The target is a DUF3572 domain-containing protein from Pseudomonadota.

Target sequence: MRDRDSNEDAEALALRALVWTLVEPDRAMRLLSVTGLEPHDLRARASDPTVLSAALGFLENHEPDLIACAESLGVKPEALVRAHAKLDQGEFEA

Starting nanobody (VHH), numbered sequentially along the chain: QVQLVESGGGLVQPGRSLRLSCAASGYTISGLLMAWYRQAPGKQRELVASIYEESLTYYADSVKGRFTISRDNGKNTVYLQMNSLKPEDTAVYYCNVILDPYWGQGTQVTVSS

The two are predicted to dock like this:
Amino acid sequence: MRDRDSNEDAEALALRALVWTLVEPDRAMRLLSVTGLEPHDLRARASDPTVLSAALGFLENHEPDLIACAESLGVKPEALVRAHAKLDQGEFEA
Amino acid sequence: QVQLVESGGGLVQPGRSLRLSCAASGYTISGLLMAWYRQAPGKQRELVASIYEESLTYYADSVKGRFTISRDNGKNTVYLQMNSLKPEDTAVYYCNVILDPYWGQGTQVTVSS
Repeated sequence: MRDRDSNEDAEALALRALVWTLVEPDRAMRLLSVTGLEPHDLRARASDPTVLSAALGFLENHEPDLIACAESLGVKPEALVRAHAKLDQGEFEA
Repeated sequence: QVQLVESGGGLVQPGRSLRLSCAASGYTISGLLMAWYRQAPGKQRELVASIYEESLTYYADSVKGRFTISRDNGKNTVYLQMNSLKPEDTAVYYCNVILDPYWGQGTQVTVSS
């Protein structure tokens, strides 16, 4: 599996998960509070692997949201966990 | 001043279609996470659809299969194609960047006989 293609799949899934998180205002505020991200980061840097990884990490640390997100997106929760791991591998080397 | 201007609303009968436009001035919307929202009287504003680039879209369950969000970067514009409109789609529709606290006037969509 090529890293570039794998990261693009992980980025796509992560962005869908990020948008799902942002739909509910209380959940969006928890995301910002937990991650330290600013609303500007979510608006302008949504494709940045660091932003996407932070969103998946947030979900991973709150299982009810992780499960609900996976159901909404039509994937298994493990797919979100795998996407998070892939984005972490790419981000932290820079 | 940066502005997003919504247009294309109107009064239509159930089952008909409308296409809303969101034109940006004062900045480029390419590369931003854009969304359409709607607010019916007495209700909270709700997200209807969002788009990042050309391939990442999200839709509320109530509009899936009926509404399509798209963008034209050459015109600095985002669109919402609304098919099979129902009375419950009646609302003021707003376009915005995700989590931006400043809202335009919106465009009224009224679906009734």

All structures here are computer models, and every effect on binding is predicted from them rather than measured.

Round 1 applies Y52->T + L99->R to the starting nanobody, which serves as the reference. In CDR2, Y52 lies against target L15, A46 and S47 and hydrogen-bonds to S47. In CDR3, L99 contacts target P39 and L42, and its backbone hydrogen-bonds to target R43. The pair is disfavored by the calculation and yields no reliable binding geometry. A charge facing nonpolar P39 and L42 is a plausible cost, though the two effects cannot be separated.

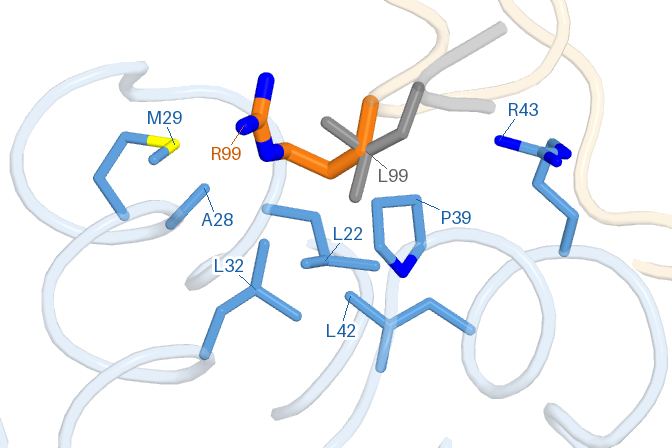
L99->R near target L22, P39, L42 and R43, with the old side chain gray, the new one orange and target residues blue. The close-ups each come from a single predicted structure, whose polar contacts are dashed; the text follows the consensus of the predictions, so the two can differ.

Round 2 combines L32->E + L33->K + Y52->F. The two CDR1 leucines touch target A44 and V19, respectively, while Y52 sits at target L15, A46 and S47. These mutations are predicted to destabilize the complex, and the model finds no convincing placement. Putting two charges where leucines met nonpolar side chains may contribute.

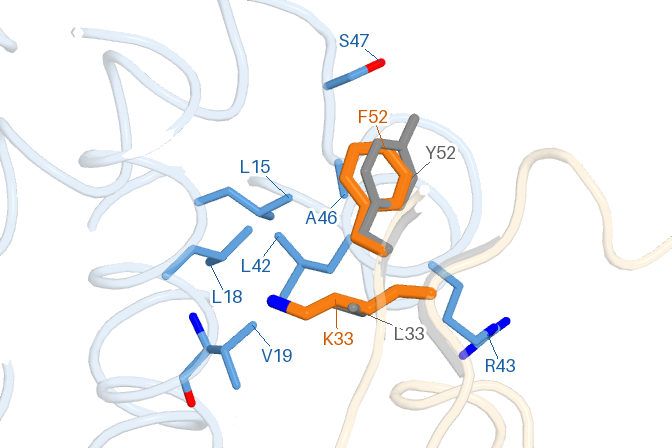
Y52->F + L33->K overlaid on the reference pose, near target L15, V19, A46 and S47.

In round 3, L32->R + Y52->S + L99->T replaces the side chains that meet target A44, the L15/A46/S47 patch and the P39/L42 patch, respectively. The calculation disfavors the set, and its pose is uncertain. All three replacements are more polar, so the combined loss of hydrophobic surface is a possible cause.

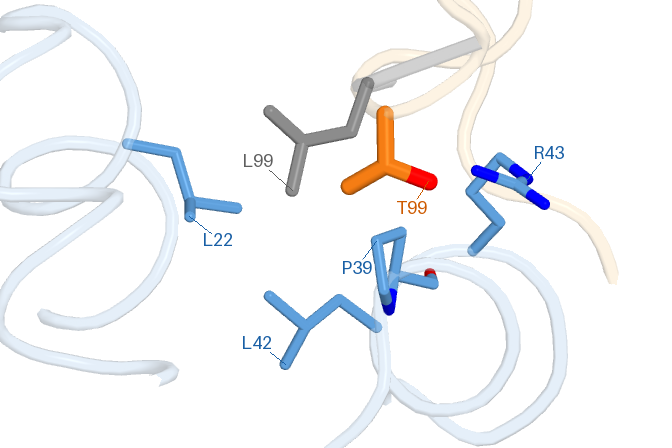
L99->T overlaid on the reference pose, near target L22, P39, L42 and R43.

Round 4 tests L33->Y + Y52->Q, altering the contact with target V19 and those with target L15, A46 and S47. The variant is disfavored, with no dependable model of the complex. Either added bulk at 33 or a flexible amide next to target L15 could be responsible. The starting design remains the reference.

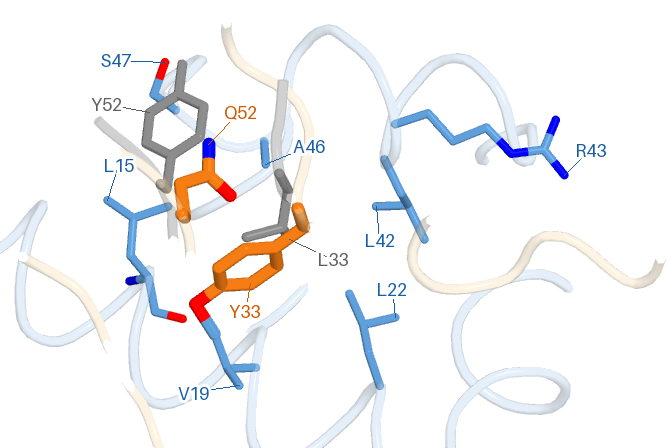
L33->Y + Y52->Q near target L15, V19, A46 and S47.

Round 5 introduces L32->Y + S55->Y + V97->Y. L32 touches target A44, V97 in CDR3 touches target R43, and S55 in CDR2 has no persistent partner. The combination is predicted to stabilize the complex and becomes the reference. Y32 now spans target H40, R43 and A44, Y97 rests on R43, and the backbone of binder I98 gains a hydrogen bond to R43. Y55 makes no lasting contact. Aromatic rings pack well along arginine side chains, which may explain the gain, although no single tyrosine can be credited.

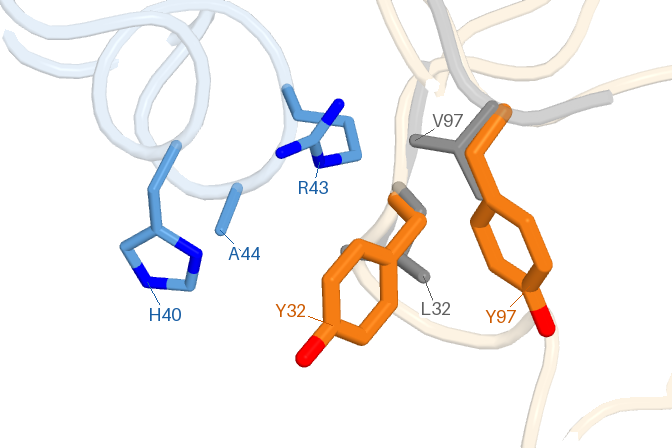
L32->Y + V97->Y beside target H40, R43 and A44.

Round 6 makes the single mutation L99->F, at the leucine that contacts target P39 and L42 and bonds through its backbone to target R43. It is disfavored by the calculation. F99 keeps those interactions and also reaches target L22, A28 and L32, so the contacts alone do not explain the result. The rigid ring may fit this hydrophobic site less comfortably than leucine.

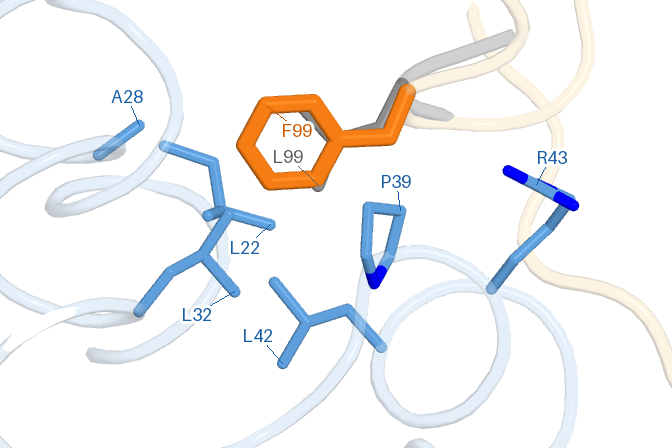
L99->F among target L22, A28, L32, P39, L42 and R43.

Round 7 tries L99->Y at the same site by target P39 and L42. The prediction is a less stable complex. Y99 retains the backbone bond to target R43 but leaves P39 and L42, lying instead against target L22, P25 and A28 and hydrogen-bonding to the L22 backbone. That bond apparently does not repay the lost packing, and L99 stays.

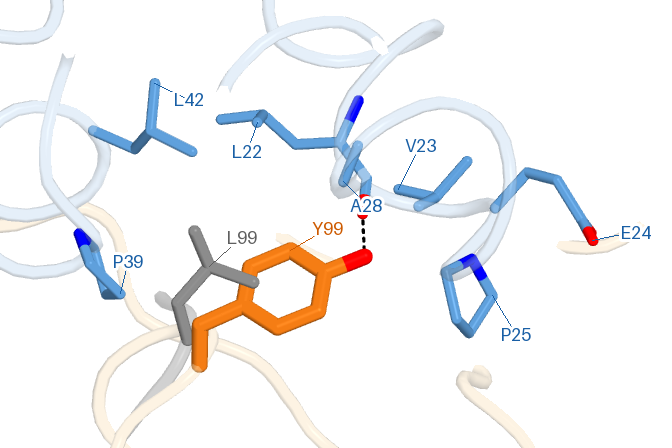
L99->Y near target L22, P25, A28, P39 and L42.

Round 8 pairs Y55->K + L56->M in CDR2, where Y55 has no regular partner and L56 touches target L15. The calculation favors this variant, and both mutations enter the reference. M56 keeps L15 and extends to target E11, while K55 forms no consistent contact. The longer reach of methionine may help, as may a positive charge near the acidic E11.

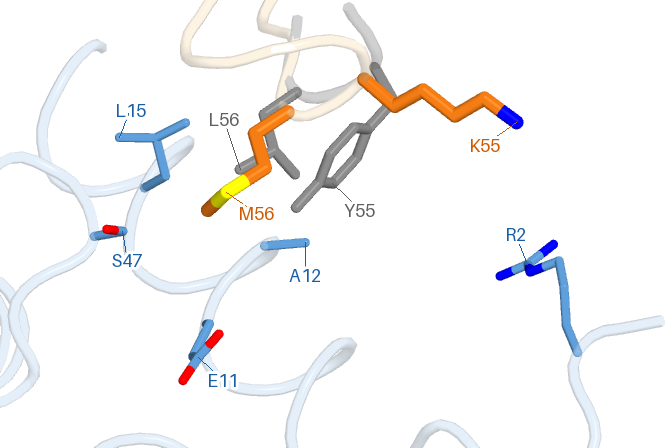
L56->M + Y55->K near target E11, A12, L15 and S47.

Round 9 examines Y58->K. In the reference, this CDR2 tyrosine covers helical target residues R16, V19, W20, V23 and L73. The mutation is predicted to destabilize the complex strongly, and no trustworthy pose emerges. Lysine probably cannot replace a broad ring on this largely hydrophobic surface, and it brings a like charge toward target R16.

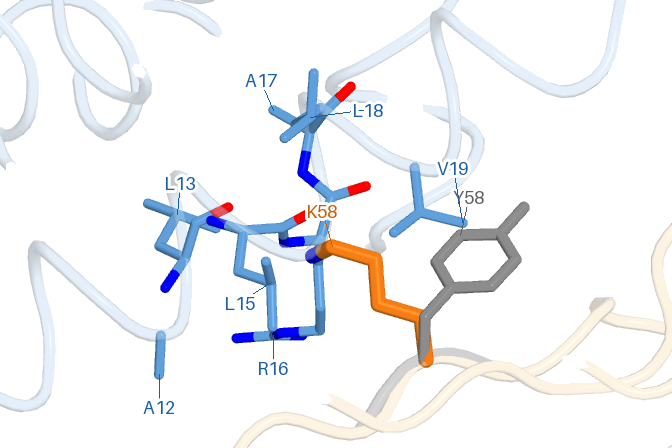
Y58->K overlaid on the reference pose, near target L15, R16 and V19.

Round 10 applies Y32->N + Y58->R, replacing one ring that lies on target R43 and A44 and another on the patch around target V19 and W20. The pair is heavily disfavored, leaving the binding geometry unresolved. The result is consistent with position 58 tolerating a positive side chain poorly, though the smaller residue at 32 may add to the penalty.

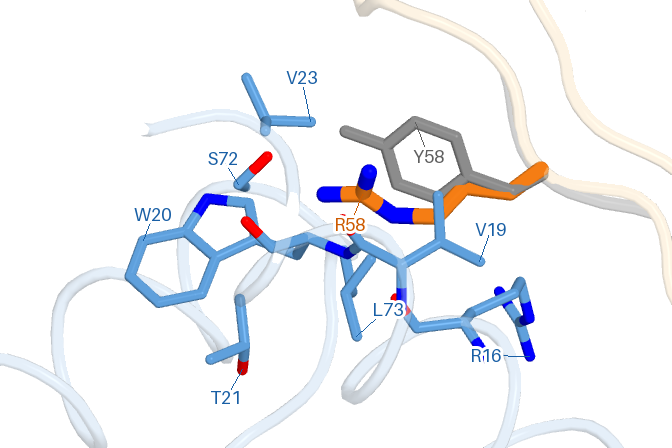
Y58->R overlaid on the reference pose, near target R16, V19, W20, V23 and L73.

In round 11, T57->Y changes a CDR2 residue that only grazes target R16. A large stabilization of the complex is predicted, and the variant becomes the reference. Y57 itself is still only marginally in contact with R16. Its neighbors change, however: binder K55 forms a salt bridge with target E11, and binder M56 gains contact with target R16. The effect is therefore likely to be indirect, perhaps through the conformation of CDR2.

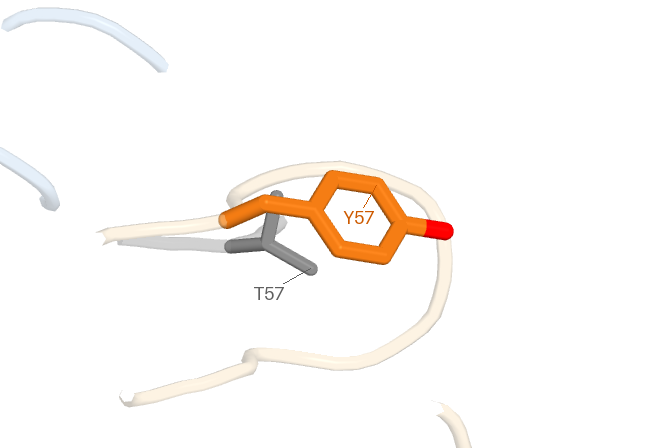
T57->Y, with no target residue close enough to be drawn.

Round 12 tests S50->G + L99->I. S50 in CDR2 touches target V19, and L99 in this reference contacts target L22, P39 and L42. The calculation disfavors the pair. G50 loses V19, and I99 loses L22 while keeping P39, L42 and the backbone bond to target R43. Binder I98 picks up contact with R43, but this seems insufficient to offset thinner packing at two sites.

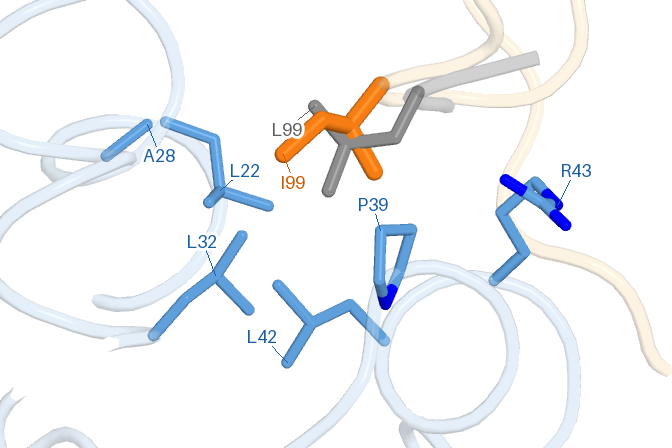
L99->I near target L22, P39, L42 and R43.

Round 13 combines G31->D + D100->L at the edge of the interface. G31 in CDR1 brushes target R43 and A44, and D100 in CDR3 brushes R43. The complex is predicted to be much less stable, and its arrangement is uncertain. Such light contacts do not account for the size of the effect. The loops may depend on the flexibility of glycine, or D100 may offer a useful negative charge near R43.

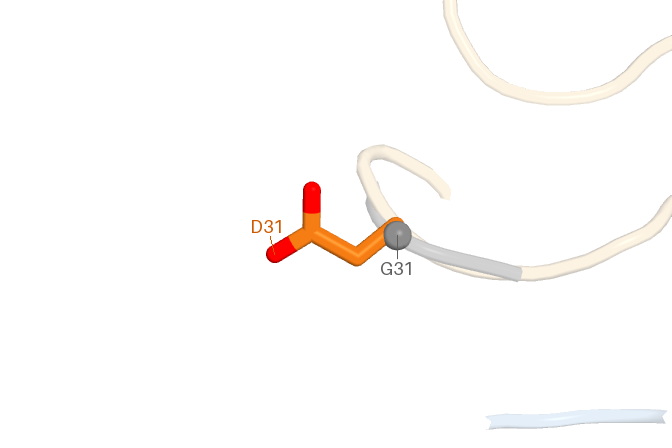
G31->D overlaid on the reference pose, with no target residue close enough to be drawn.

Round 14 makes K55->Y, replacing the lysine that pairs with target E11. This mutation is strongly disfavored by the calculation. Y55 settles against target A12 and L15, and the salt bridge disappears. Also lost are the contacts of binder S50 with target V19 and binder Y58 with target L73, and a hydrogen bond from binder K64 to the backbone of target S72. Y55 was part of the favored variant in round 5, so the penalty probably depends on the surrounding CDR2 sequence and involves a wider shift in fit.

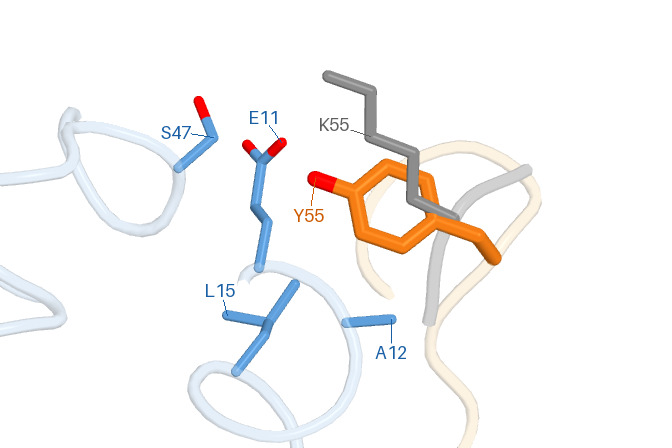
K55->Y near target E11, A12, L15 and S47.

Round 15 applies L99->F + D100->L. L99 occupies the site formed by target L22, P39 and L42, and D100 lies at the fringe of target R43. The calculation predicts a large destabilization and gives no reliable pose. F99 alone was disfavored in an earlier background, and D100->L also appeared in round 13, so both may contribute.

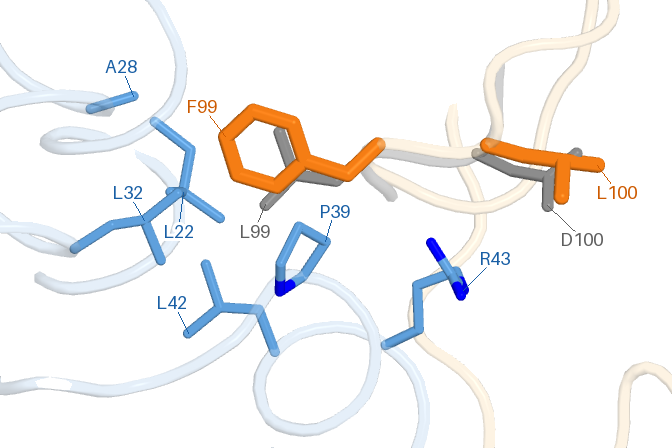
L99->F + D100->L near target L22, A28, P39, L42 and R43.

Round 16 tries Y57->M + D100->S, at residues that make only glancing contact with target R16 and R43, respectively. The variant is strongly disfavored and cannot be placed with confidence. Losing the ring may undo the indirect benefit seen in round 11. Every variant lacking D100 is also heavily disfavored, but each carries a second mutation, so the role of the aspartate remains unresolved.

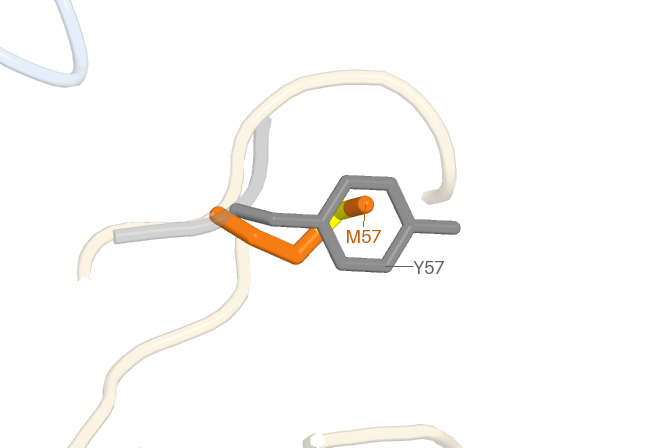
Y57->M overlaid on the reference pose, with no target residue close enough to be drawn.

Round 17 tests Y52->L alone. Here Y52 contacts target L15 and S47 and hydrogen-bonds to S47. The mutation is predicted to destabilize the complex markedly. L52 touches target L15, A46 and S47 without the hydrogen bond, and binder L33 gains contact with target R43. Meanwhile, binder L47 and S50 both lose target V19, and the salt bridge between binder K55 and target E11 breaks. These scattered changes suggest that the shape of leucine disturbs how the nanobody sits.

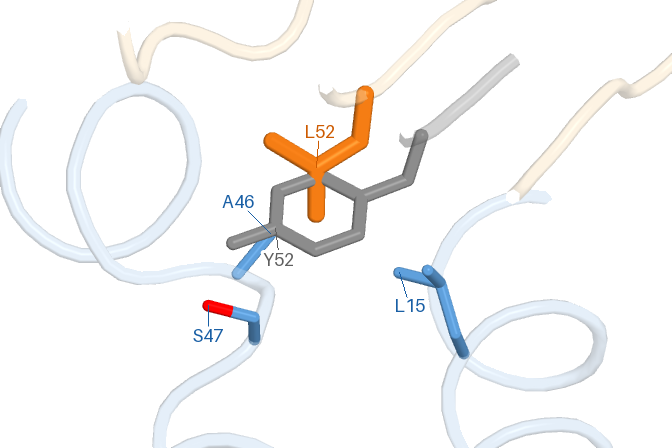
Y52->L beside target L15, A46 and S47.

Round 18 introduces Y52->V + E53->K, changing the same tyrosine at target L15 and S47 and an adjacent glutamate with no stable partner. The pair is favored by the calculation and becomes the reference. V52 keeps both packing contacts without the hydrogen bond, and K53 just reaches target S47. Binder L33 gains target L15, and binder M56 gains target E11 and S47 while releasing target R16. Binder Y58 loses target L73, and the K55 salt bridge is gone, so neither that bridge nor the Y52 hydrogen bond appears indispensable. Compact valine may let its neighbors close around L15, or the charge reversal may suit the acidic target; the two are not tested separately.

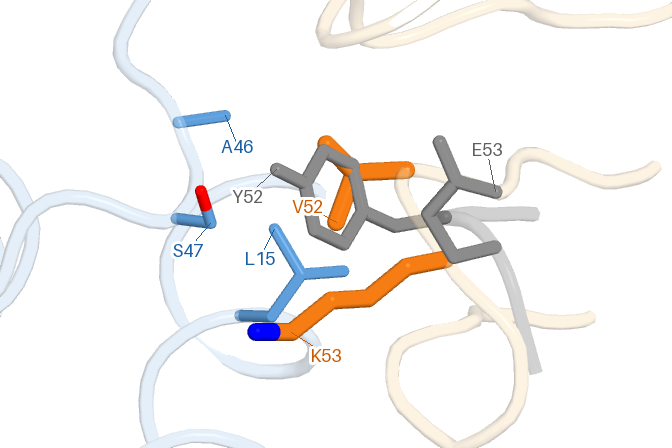
Y52->V + E53->K beside target L15, A46 and S47.

The round 18 design is the best overall. It carries L32->Y + Y52->V + E53->K + S55->K + L56->M + T57->Y + V97->Y, has a confidently modelled interface, and is strongly favored over the starting nanobody by the calculation.

Final sequence: QVQLVESGGGLVQPGRSLRLSCAASGYTISGYLMAWYRQAPGKQRELVASIVKEKMYYYADSVKGRFTISRDNGKNTVYLQMNSLKPEDTAVYYCNYILDPYWGQGTQVTVSS

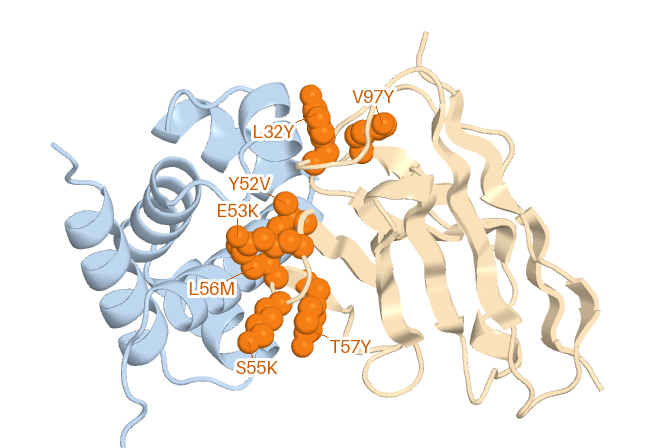
The whole final complex, with the target pale blue, the binder pale orange and side chains that differ from the start as orange spheres.

For this target, the predictions favor mainly hydrophobic and aromatic coverage of two neighboring regions. One is the helical face carrying target L15, R16, V19, W20 and V23, together with nearby loop residues A46 and S47. The favored binder places an aromatic Y58 over R16, V19 and W20, framework L47 on V19 and V23, and a small S50 on V19. Nonpolar L33, V52 and M56 gather around target L15. The other region centers on target R43, which is flanked by binder Y32 and Y97 and hydrogen-bonded by the backbones of binder L33, I98 and L99. Beside it, target P39 and L42 are best matched by leucine at 99 among the residues tried.

Positions with little direct contact also matter in the models. They favor tyrosine at 57, lysine over tyrosine at 55 in the CDR2 background tested, and valine at 52 when accompanied by K53. They argue against positive side chains at 58, aromatic rings at 99, and leucine alone at 52, even where a replacement touches more of the target. Variants that put charged or small polar residues at 32, 33 or 99, or that replace G31 or D100, are also disfavored, although that evidence comes only from combined mutations.